The starting design was a 116-residue nanobody directed against a DUF3168 domain-containing protein from Alphaproteobacteria.

Target sequence: MNLKADLRARLAADTAIAALVGNAVSWFEKNRADGYPCLILNTIEPGRDYTHEGPDGLDNPRIQFDCYGTTDVQADALALAVRDEMEGSGVWGGSRFGPGFLESENSFTEGEQDGGQRLYRVSLDFTFYHSAI

Starting nanobody: EVQLVESGGGQVETGGSLRLSCQASGSTFSDYIMAWFRQRPGKEREFVATIRSGGGSPTYGSSVKGRFTISRDNAKSTVYLQMNSLKPEDTAVYYCYAFNPASESWGQGTQVTVSS

Structure prediction before any mutation:
């Protein structure tokens, strides 16, 4: 719960990301009210580990960041802003975030599937350090 | 807050080996996830390896997987990076990193130079 809310808030608060997508940062799928460009988040691995006495409270999740644009330049710009933000660290809400590291980067086009408009997507997989504080 | 000091850097020939150490002090070492990062000349800092507080399930960057091994000795408050089959592209400043709910800390770095 706190990871998803805190990560969304972190991304939406970043100046470079907000300049591109405003508040259009969502988990799983784009909100119907949002336009493009937008940023969509998905969990690939939750990154939890358990000791004999339960979870150790430290997470190492892998998250996919889908950076959508109506041009390749727009999608690339959003992906660069996300890379820059996720390589840093700090505290947002009830979470401490350590630096992220890029696991993969892939580029795609999606023709005419969303209202007949061609879309450009850059998908970034990051693993980062996270803990509730 | 934990303080980190790296050692074991130096110059080595291609194909050689080095073992880096990172000594922690000032806090309970076993409370931290430990990691190594490196910064190659002209590049951004990049992930090398990480190891959880219990020592299980180490993870490696793709460029070093199969050649480097991270380990930790909680009794000595030390994390290690065994680097085998070194290549010139492994030349970098290597940084030790520690993370837990209360804080994160970086070491000052140790230079590794791999010559042809």
């Amino acid at each position: 719960m706190n990871l998803k809310a805190d990560l969304r808030a972190r991304l939406a608060a970043d100046t470079a990301i907000a300049a591109l997508v405003g508040n259009a940062v969502s988990w799983f799928e784009k909100n119907r009210a949002d336009g493009y460009p937008c940023l969509i988040l998905n969990t690939i691995e939750p990154g939890r580990d358990y000791t004999h006495e339960g979870p150790d409270g430290l997470d190492n999740p892998r998250i996919q960041f889908d950076c959508y644009g109506t041009t390749d330049v727009q999608a690339d710009a959003l992906a660069l802003a996300v890379r820059d933000e996720m390589e840093g660290s700090g505290v947002w809400g009830g979470s401490r975030f350590g630096p992220g590291f890029l696991e993969s980067e892939n580029s795609f086009t999606e023709g005419e599937q969303d209202g007949g408009q061609r879309l450009y997507r850059v998908s970034l997989d990051f693993t980062f350090y996270h803990s509730a504080i | 807050e934990v303080q980190l000091v790296e050692s074991g850097g130096g110059q080595v020939e291609t194909g050689g080996s080095l073992r880096l150490s990172c000594q922690a002090s000032g806090s309970t070492f076993s409370d931290y996830i430990m990691a190594w990062f490196r910064q190659r000349p002209g590049k951004e800092r990049e992930f090398v390896a990480t190891i959880r507080s219990g020592g299980g399930s180490p993870t490696y960057g793709s460029s070093v997987k199969g050649r480097f091994t991270i380990s930790r000795d909680n009794a000595k408050s030390t994390v290690y990076l065994q680097m085998n089959s070194l290549k010139p592209e492994d030349t970098a400043v290597y940084y030790c990193y520690a993370f837990n709910p209360a804080s994160e800390s970086w070491g000052q770095g140790t230079q590794v130079t791999v010559s042809s």

Residues are numbered sequentially along each chain, not by an antibody scheme. All structures and binding outcomes were computed, and none was tested by experiment.

The nanobody's CDR3 lay across the target's Leu58, Arg96 to Pro99 and Tyr129 to Ser131, with Phe99 in the middle. From CDR2, Arg52 formed a salt bridge with target Asp49, and Thr50 hydrogen-bonded to target Tyr129. Framework residues Phe37, Phe47 and Trp106 rested on the target's Tyr129, Phe101 and Pro99, respectively.

## R52N/Y97L/P101G

Arg52 in CDR2 bound target Asp49 and the Leu58 backbone. In CDR3, Tyr97 lay against target Pro99 and Tyr129, and Pro101 against Leu58 and Ser131. Relative to the starting design, predicted affinity decreased sharply. No reliable binding mode emerged. A charge, an aromatic ring and a backbone constraint had gone together, so no single loss could be blamed.

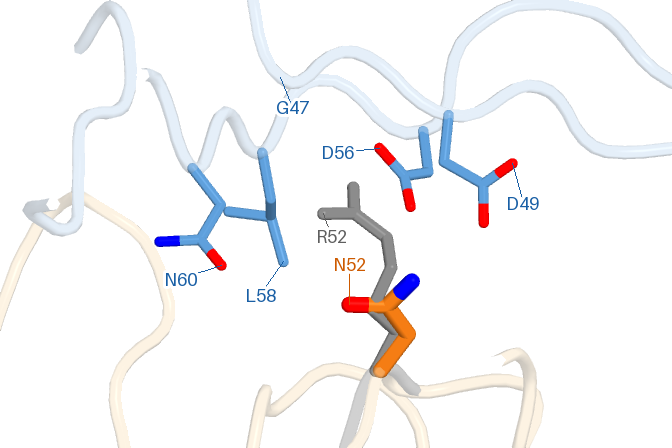
R52N on the earlier pose, with the old side chain gray, the new one orange, and target residues including Asp49 and Leu58 blue. Each close-up shows one of several predicted models, with close polar atoms joined by dashes; a bond that most other predictions lack is treated as absent in the text.

## F99Y

Phe99 in CDR3 was surrounded by target Leu58, Arg96 to Gly98 and Tyr129 to Ser131. After F99Y, predicted affinity was far lower. The variant could not be placed with confidence. Tyrosine adds only a hydroxyl, which suggested that the site lacked room or a hydrogen-bond partner for it.

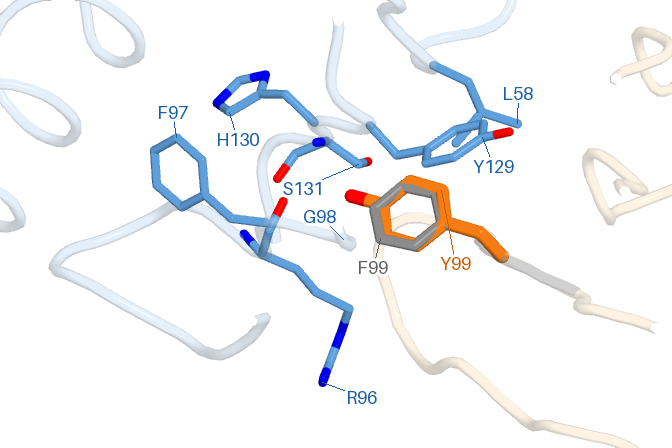
F99Y on the earlier pose, among target Leu58, Arg96 and Tyr129.

## I33A

Ile33 in CDR1 touched target Leu58 and Tyr129. The mutation tightened the predicted grip, and this variant became the working design. Ala33 now met target Asp56, while binder Arg52 gained packing against Glu53 and Leu58, and binder Ser53 hydrogen-bonded to Asp56. The smaller side chain probably let CDR2 settle closer, outweighing some packing lost elsewhere.

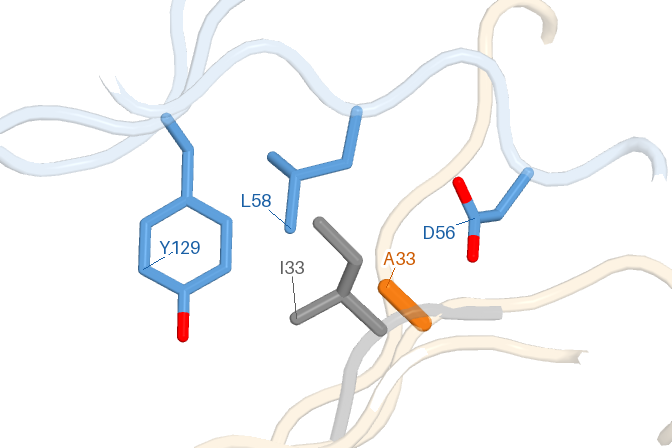
I33A beside target Asp56, Leu58 and Tyr129.

## S57T

Ser57 in CDR2 hydrogen-bonded to target Glu53. S57T undermined the modelled interaction and was set aside. Thr57 found no lasting partner, and binder Ala33 and Ser53 lost contacts with target Asp56. Threonine keeps the hydroxyl, but its branched side chain may have disturbed the loop's shape.

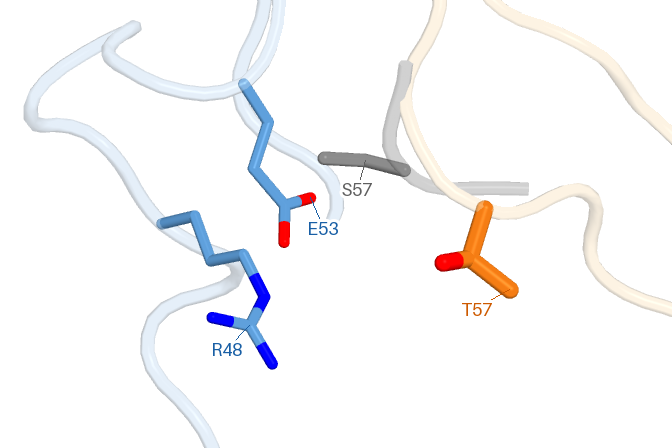
S57T near target Arg48 and Glu53.

## E104A

Glu104 in CDR3 hydrogen-bonded to target Ser89. The prediction for E104A was much weaker binding. Ala104 only grazed target Arg96, and a new backbone bond from binder Asn100 to that arginine did not compensate. The long, polar glutamate had probably secured this end of the loop.

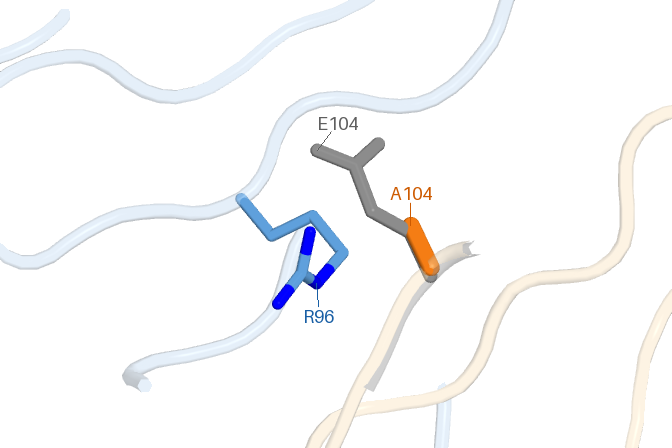
E104A near target Arg96, with the old binder laid onto the new pose.

## S57M/Y97F

Ser57 bonded to target Glu53, and Tyr97 contacted target Pro99 and Tyr129. Replacing both was likely a large setback for binding. The nanobody shifted, leaving Met57 without a steady contact and Phe97 against target Ser89 and Pro99. Binder Thr50 also lost its hydrogen bond to Tyr129. Either mutation could have caused the movement.

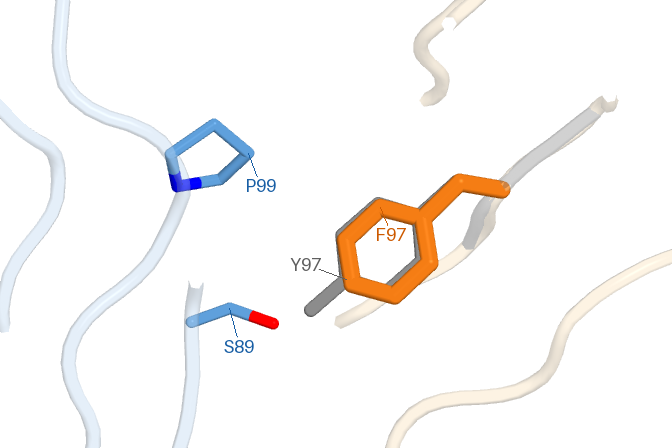
Y97F by target Ser89 and Pro99, with the old binder laid onto the new pose.

## G56S

Gly56 in CDR2 only brushed target Glu53. Predicted affinity following G56S was roughly maintained, and the working design was unchanged. Ser56 was equally peripheral. Binder Ser53, Gly54 and Ser57 each lost a hydrogen bond to target Asp56 or Glu53, suggesting that these bonds contributed little in themselves.

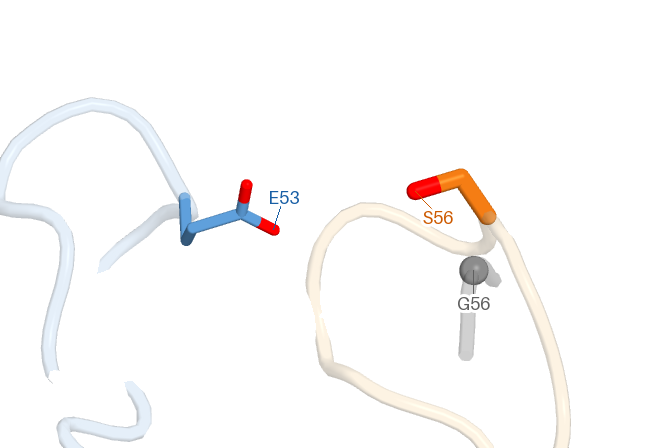
G56S next to target Glu53.

## A33K/F99N/N100K

Ala33 and the CDR3 residue Asn100 both touched target Asp56, while Phe99 filled its site between Leu58 and Tyr129. After the three mutations, computed affinity was much lower. No convincing complex formed. Exchanging the central ring for a small amide was a plausible cause, although either lysine could also have crowded the interface.

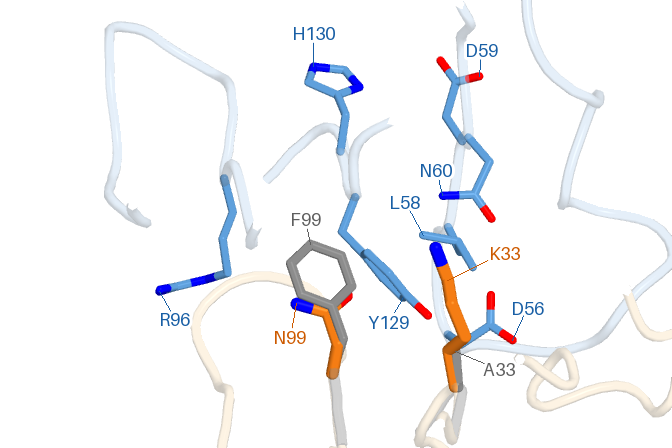
F99N and A33K on the earlier pose, near target Asp56, Leu58 and Tyr129.

## S53P/G56S

Ser53 in CDR2 made several hydrogen bonds to target Glu53 and Asp56, whereas Gly56 hardly reached Glu53. Altering both tightened the predicted hold, and the pair entered the working design. In a shifted pose, Pro53 packed against target Asp56 and Leu58, Ser56 had no regular partner, and binder Ala33 and Thr50 leaned on Tyr129. Since G56S alone had been neutral, proline was the likelier contributor, perhaps by stiffening the loop and covering the leucine.

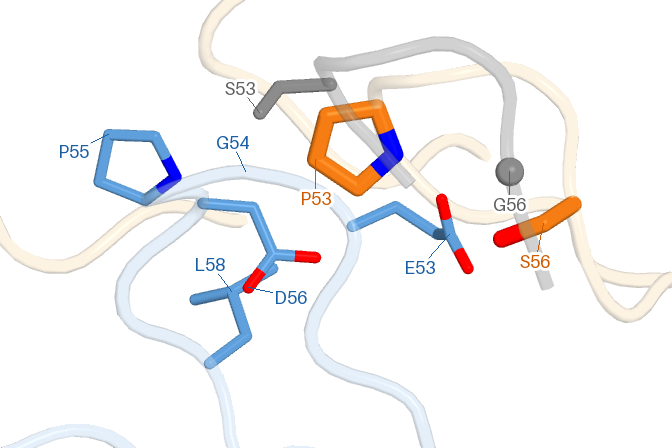
S53P and G56S along target Glu53 to Leu58.

## Y97L

Tyr97 now rested only on target Pro99. Y97L weakened the predicted interaction and was not kept. Leu97 still reached the proline, but binder Pro53 lost contact with Leu58, and binder Phe99 with His130. The branched side chain may have nudged the nanobody out of its best fit.

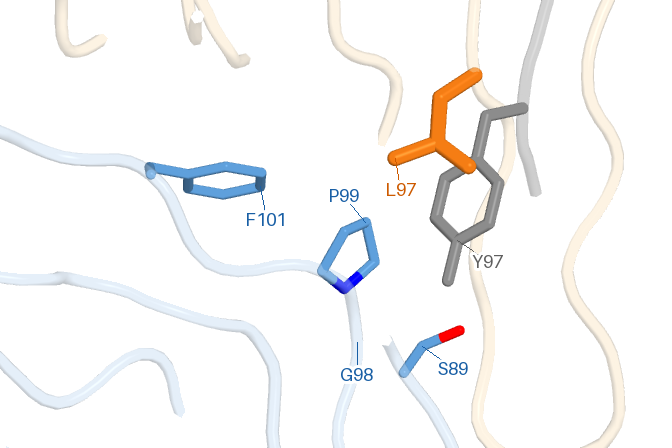
Y97L beside target Ser89, Pro99 and Phe101.

## A33S/N100M

Ala33 sat against target Tyr129, and Asn100 skimmed Leu58, Arg96 and Ser131. The result, in short, was likely far poorer binding. The model offered no dependable pose. Serine may have been too polar beside the tyrosine ring, or methionine may have distorted CDR3.

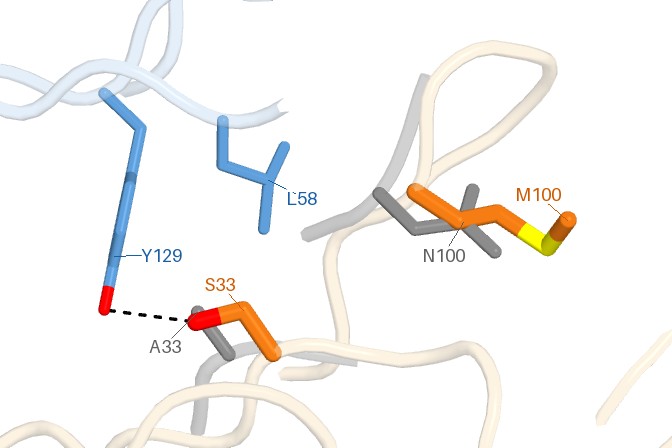
A33S and N100M near target Leu58 and Tyr129.

## I51V/P101G

Ile51 in CDR2 scarcely touched target Tyr129, while Pro101 packed against Leu58 and Ser131 and made a backbone hydrogen bond to Arg96. This variant was a predicted step backward. Val51 remained marginal, and Gly101 kept the backbone bond but lost the packing. Removal of the rigid, nonpolar ring was the likelier explanation, though it was not tested alone.

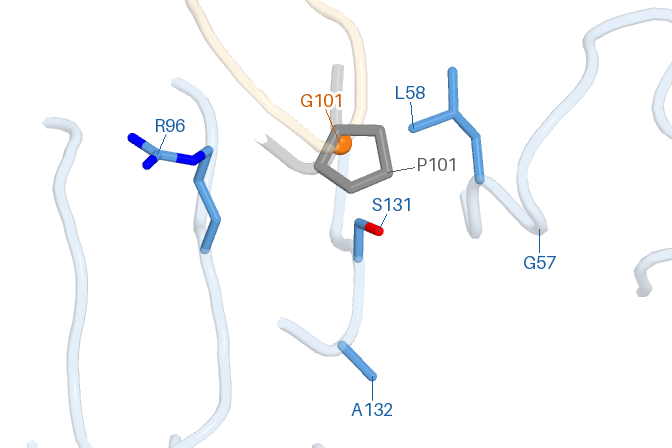
P101G near target Leu58, Arg96 and Ser131.

## A33G/N100E

Ala33 contacted target Tyr129, and Asn100 lay at the fringe of Leu58, Arg96 and Ser131. Against the working design, modelled affinity fell steeply. Gly33 barely reached Leu58 and Tyr129, Glu100 made no salt bridge with nearby Arg96, and binder Pro101 slipped off Leu58. Glycine may have left a gap, and glutamate may have unsettled CDR3.

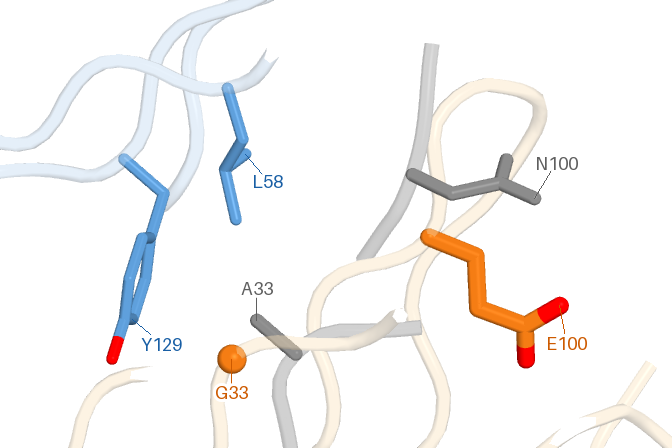
A33G and N100E near target Leu58 and Tyr129.

## R52E/S103L

Arg52 now formed a salt bridge with target Asp56 and still bonded to the Leu58 backbone. Ser103 in CDR3 grazed target Arg96. After both mutations, expected affinity was far lower. No credible pose remained. The charge reversal was the main suspect, because glutamate would repel the aspartate and cannot donate hydrogen bonds as arginine does.

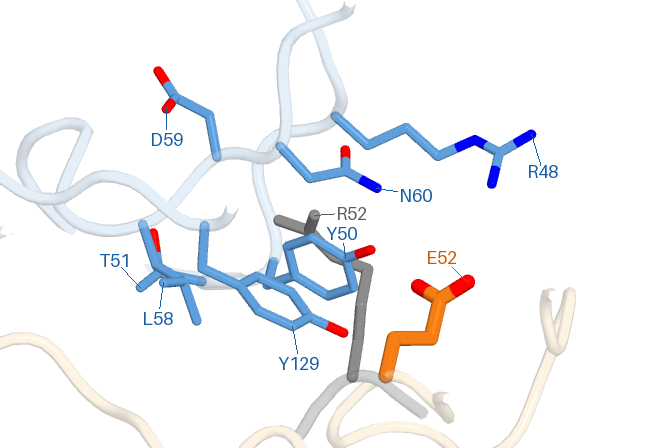
R52E among target Arg48, Leu58, Asp59 and Asn60.

## P101D/S103L

Pro101 lay on target Leu58 and Ser131, and Ser103 just reached Arg96. Changing the two loosened the predicted grip. Asp101 preserved the backbone bond to Arg96 but not the packing, while Leu103 stayed peripheral. The resemblance to the Gly101 variant pointed again to the proline ring. This smaller decline also suggested that Leu103 alone had not caused the preceding collapse.

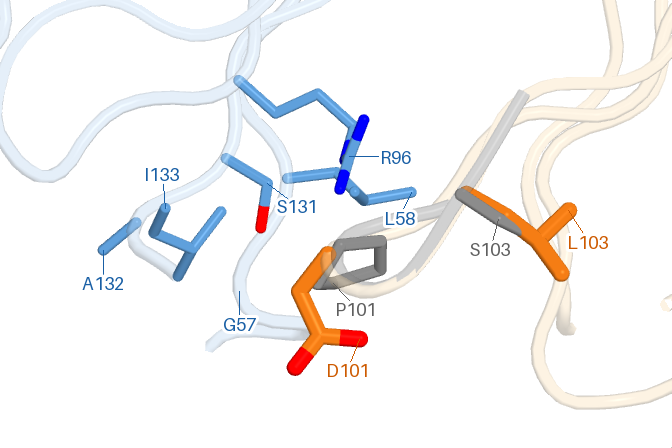
P101D and S103L near target Leu58, Arg96 and Ser131.

## A33N/P53R

Ala33 touched target Tyr129, and Pro53 covered Asp56 and Leu58. The two mutations severely undermined the computed interaction. The nanobody had no well-defined position. Both new side chains were larger and more polar, and crowding may have outweighed any attraction between arginine and target Asp56.

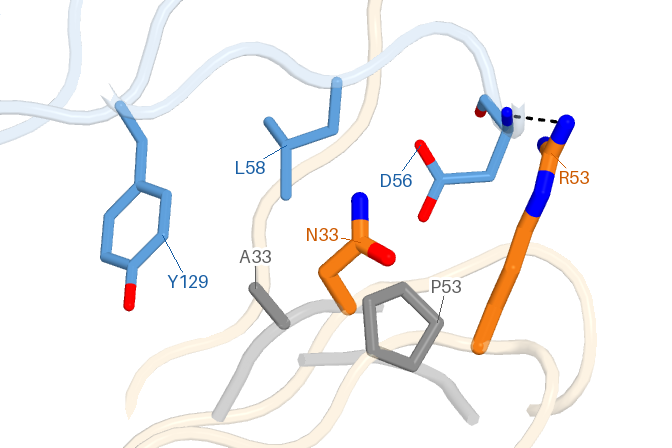
P53R and A33N near target Asp56, Leu58 and Tyr129.

## S56W/Y97N/S103E

Ser56 had no steady target contact, Tyr97 rested on Pro99, and Ser103 brushed Arg96. The prediction was better binding, and all three mutations were carried forward. Trp56 lightly touched target Glu53, Asn97 still packed against Pro99, and Glu103 remained at the edge of Arg96. Glutamate might have complemented that arginine's charge, but the contacts did not explain the gain, and no mutation could be credited individually.

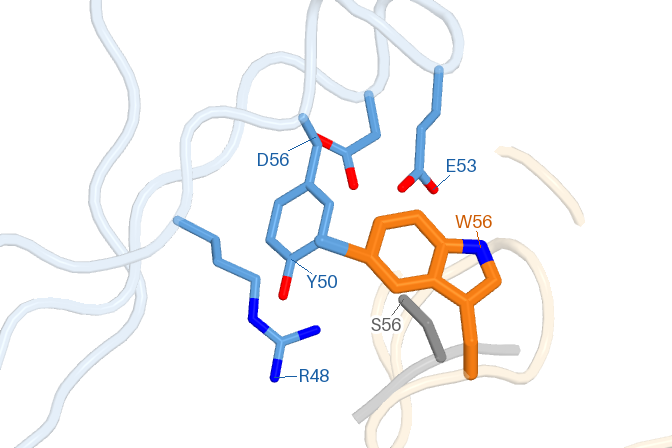
S56W near target Arg48, Tyr50, Glu53 and Asp56.

## The resulting design

That variant was the best overall, carrying I33A/S53P/G56W/Y97N/S103E relative to the start. Its predicted binding was far better than the starting design's, although the modelled interface was only moderately confident.

Final nanobody: EVQLVESGGGQVETGGSLRLSCQASGSTFSDYAMAWFRQRPGKEREFVATIRPGGWSPTYGSSVKGRFTISRDNAKSTVYLQMNSLKPEDTAVYYCNAFNPAEESWGQGTQVTVSS

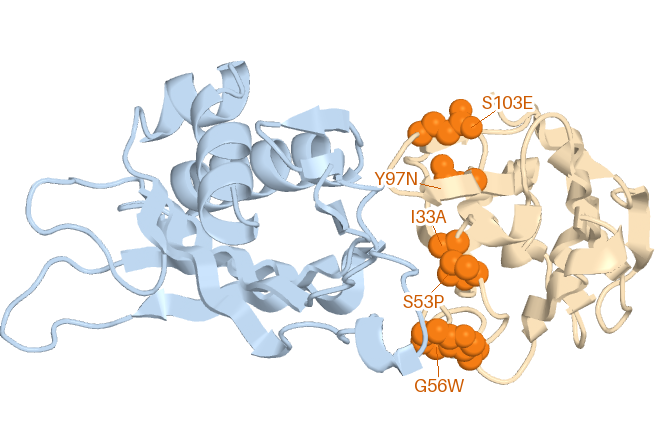
The final complex, with the target pale blue, the binder pale orange and the mutated side chains as orange spheres.

The predictions favored a binder that covered the target's Leu58, Pro99, Phe101 and Tyr129 with closely fitting, largely nonpolar side chains. Phenylalanine at binder position 99 was central, with Pro101 beside it and backbone bonds from positions 101 and 102 to target Arg96. Alanine suited position 33 better than isoleucine, and proline appeared to suit position 53. Framework Phe37, Phe47 and Trp106 completed the patch.

Around this core, the models favored Arg52 for target Asp56 and the Leu58 backbone, and Glu104 for target Ser89, while Thr50 retained its bond to Tyr129. Positions 56 and 103 were peripheral and could accept larger residues. Position 97 did not require a ring, since asparagine served in the best design, although leucine fared worse than tyrosine.

The clearest changes to avoid were a hydroxyl on Phe99, alanine at 104 and threonine at 57. Every variant that replaced Ala33, Arg52, Pro53, Asn100 or Pro101 also lost predicted affinity, but each carried other mutations, so those cautions were less certain.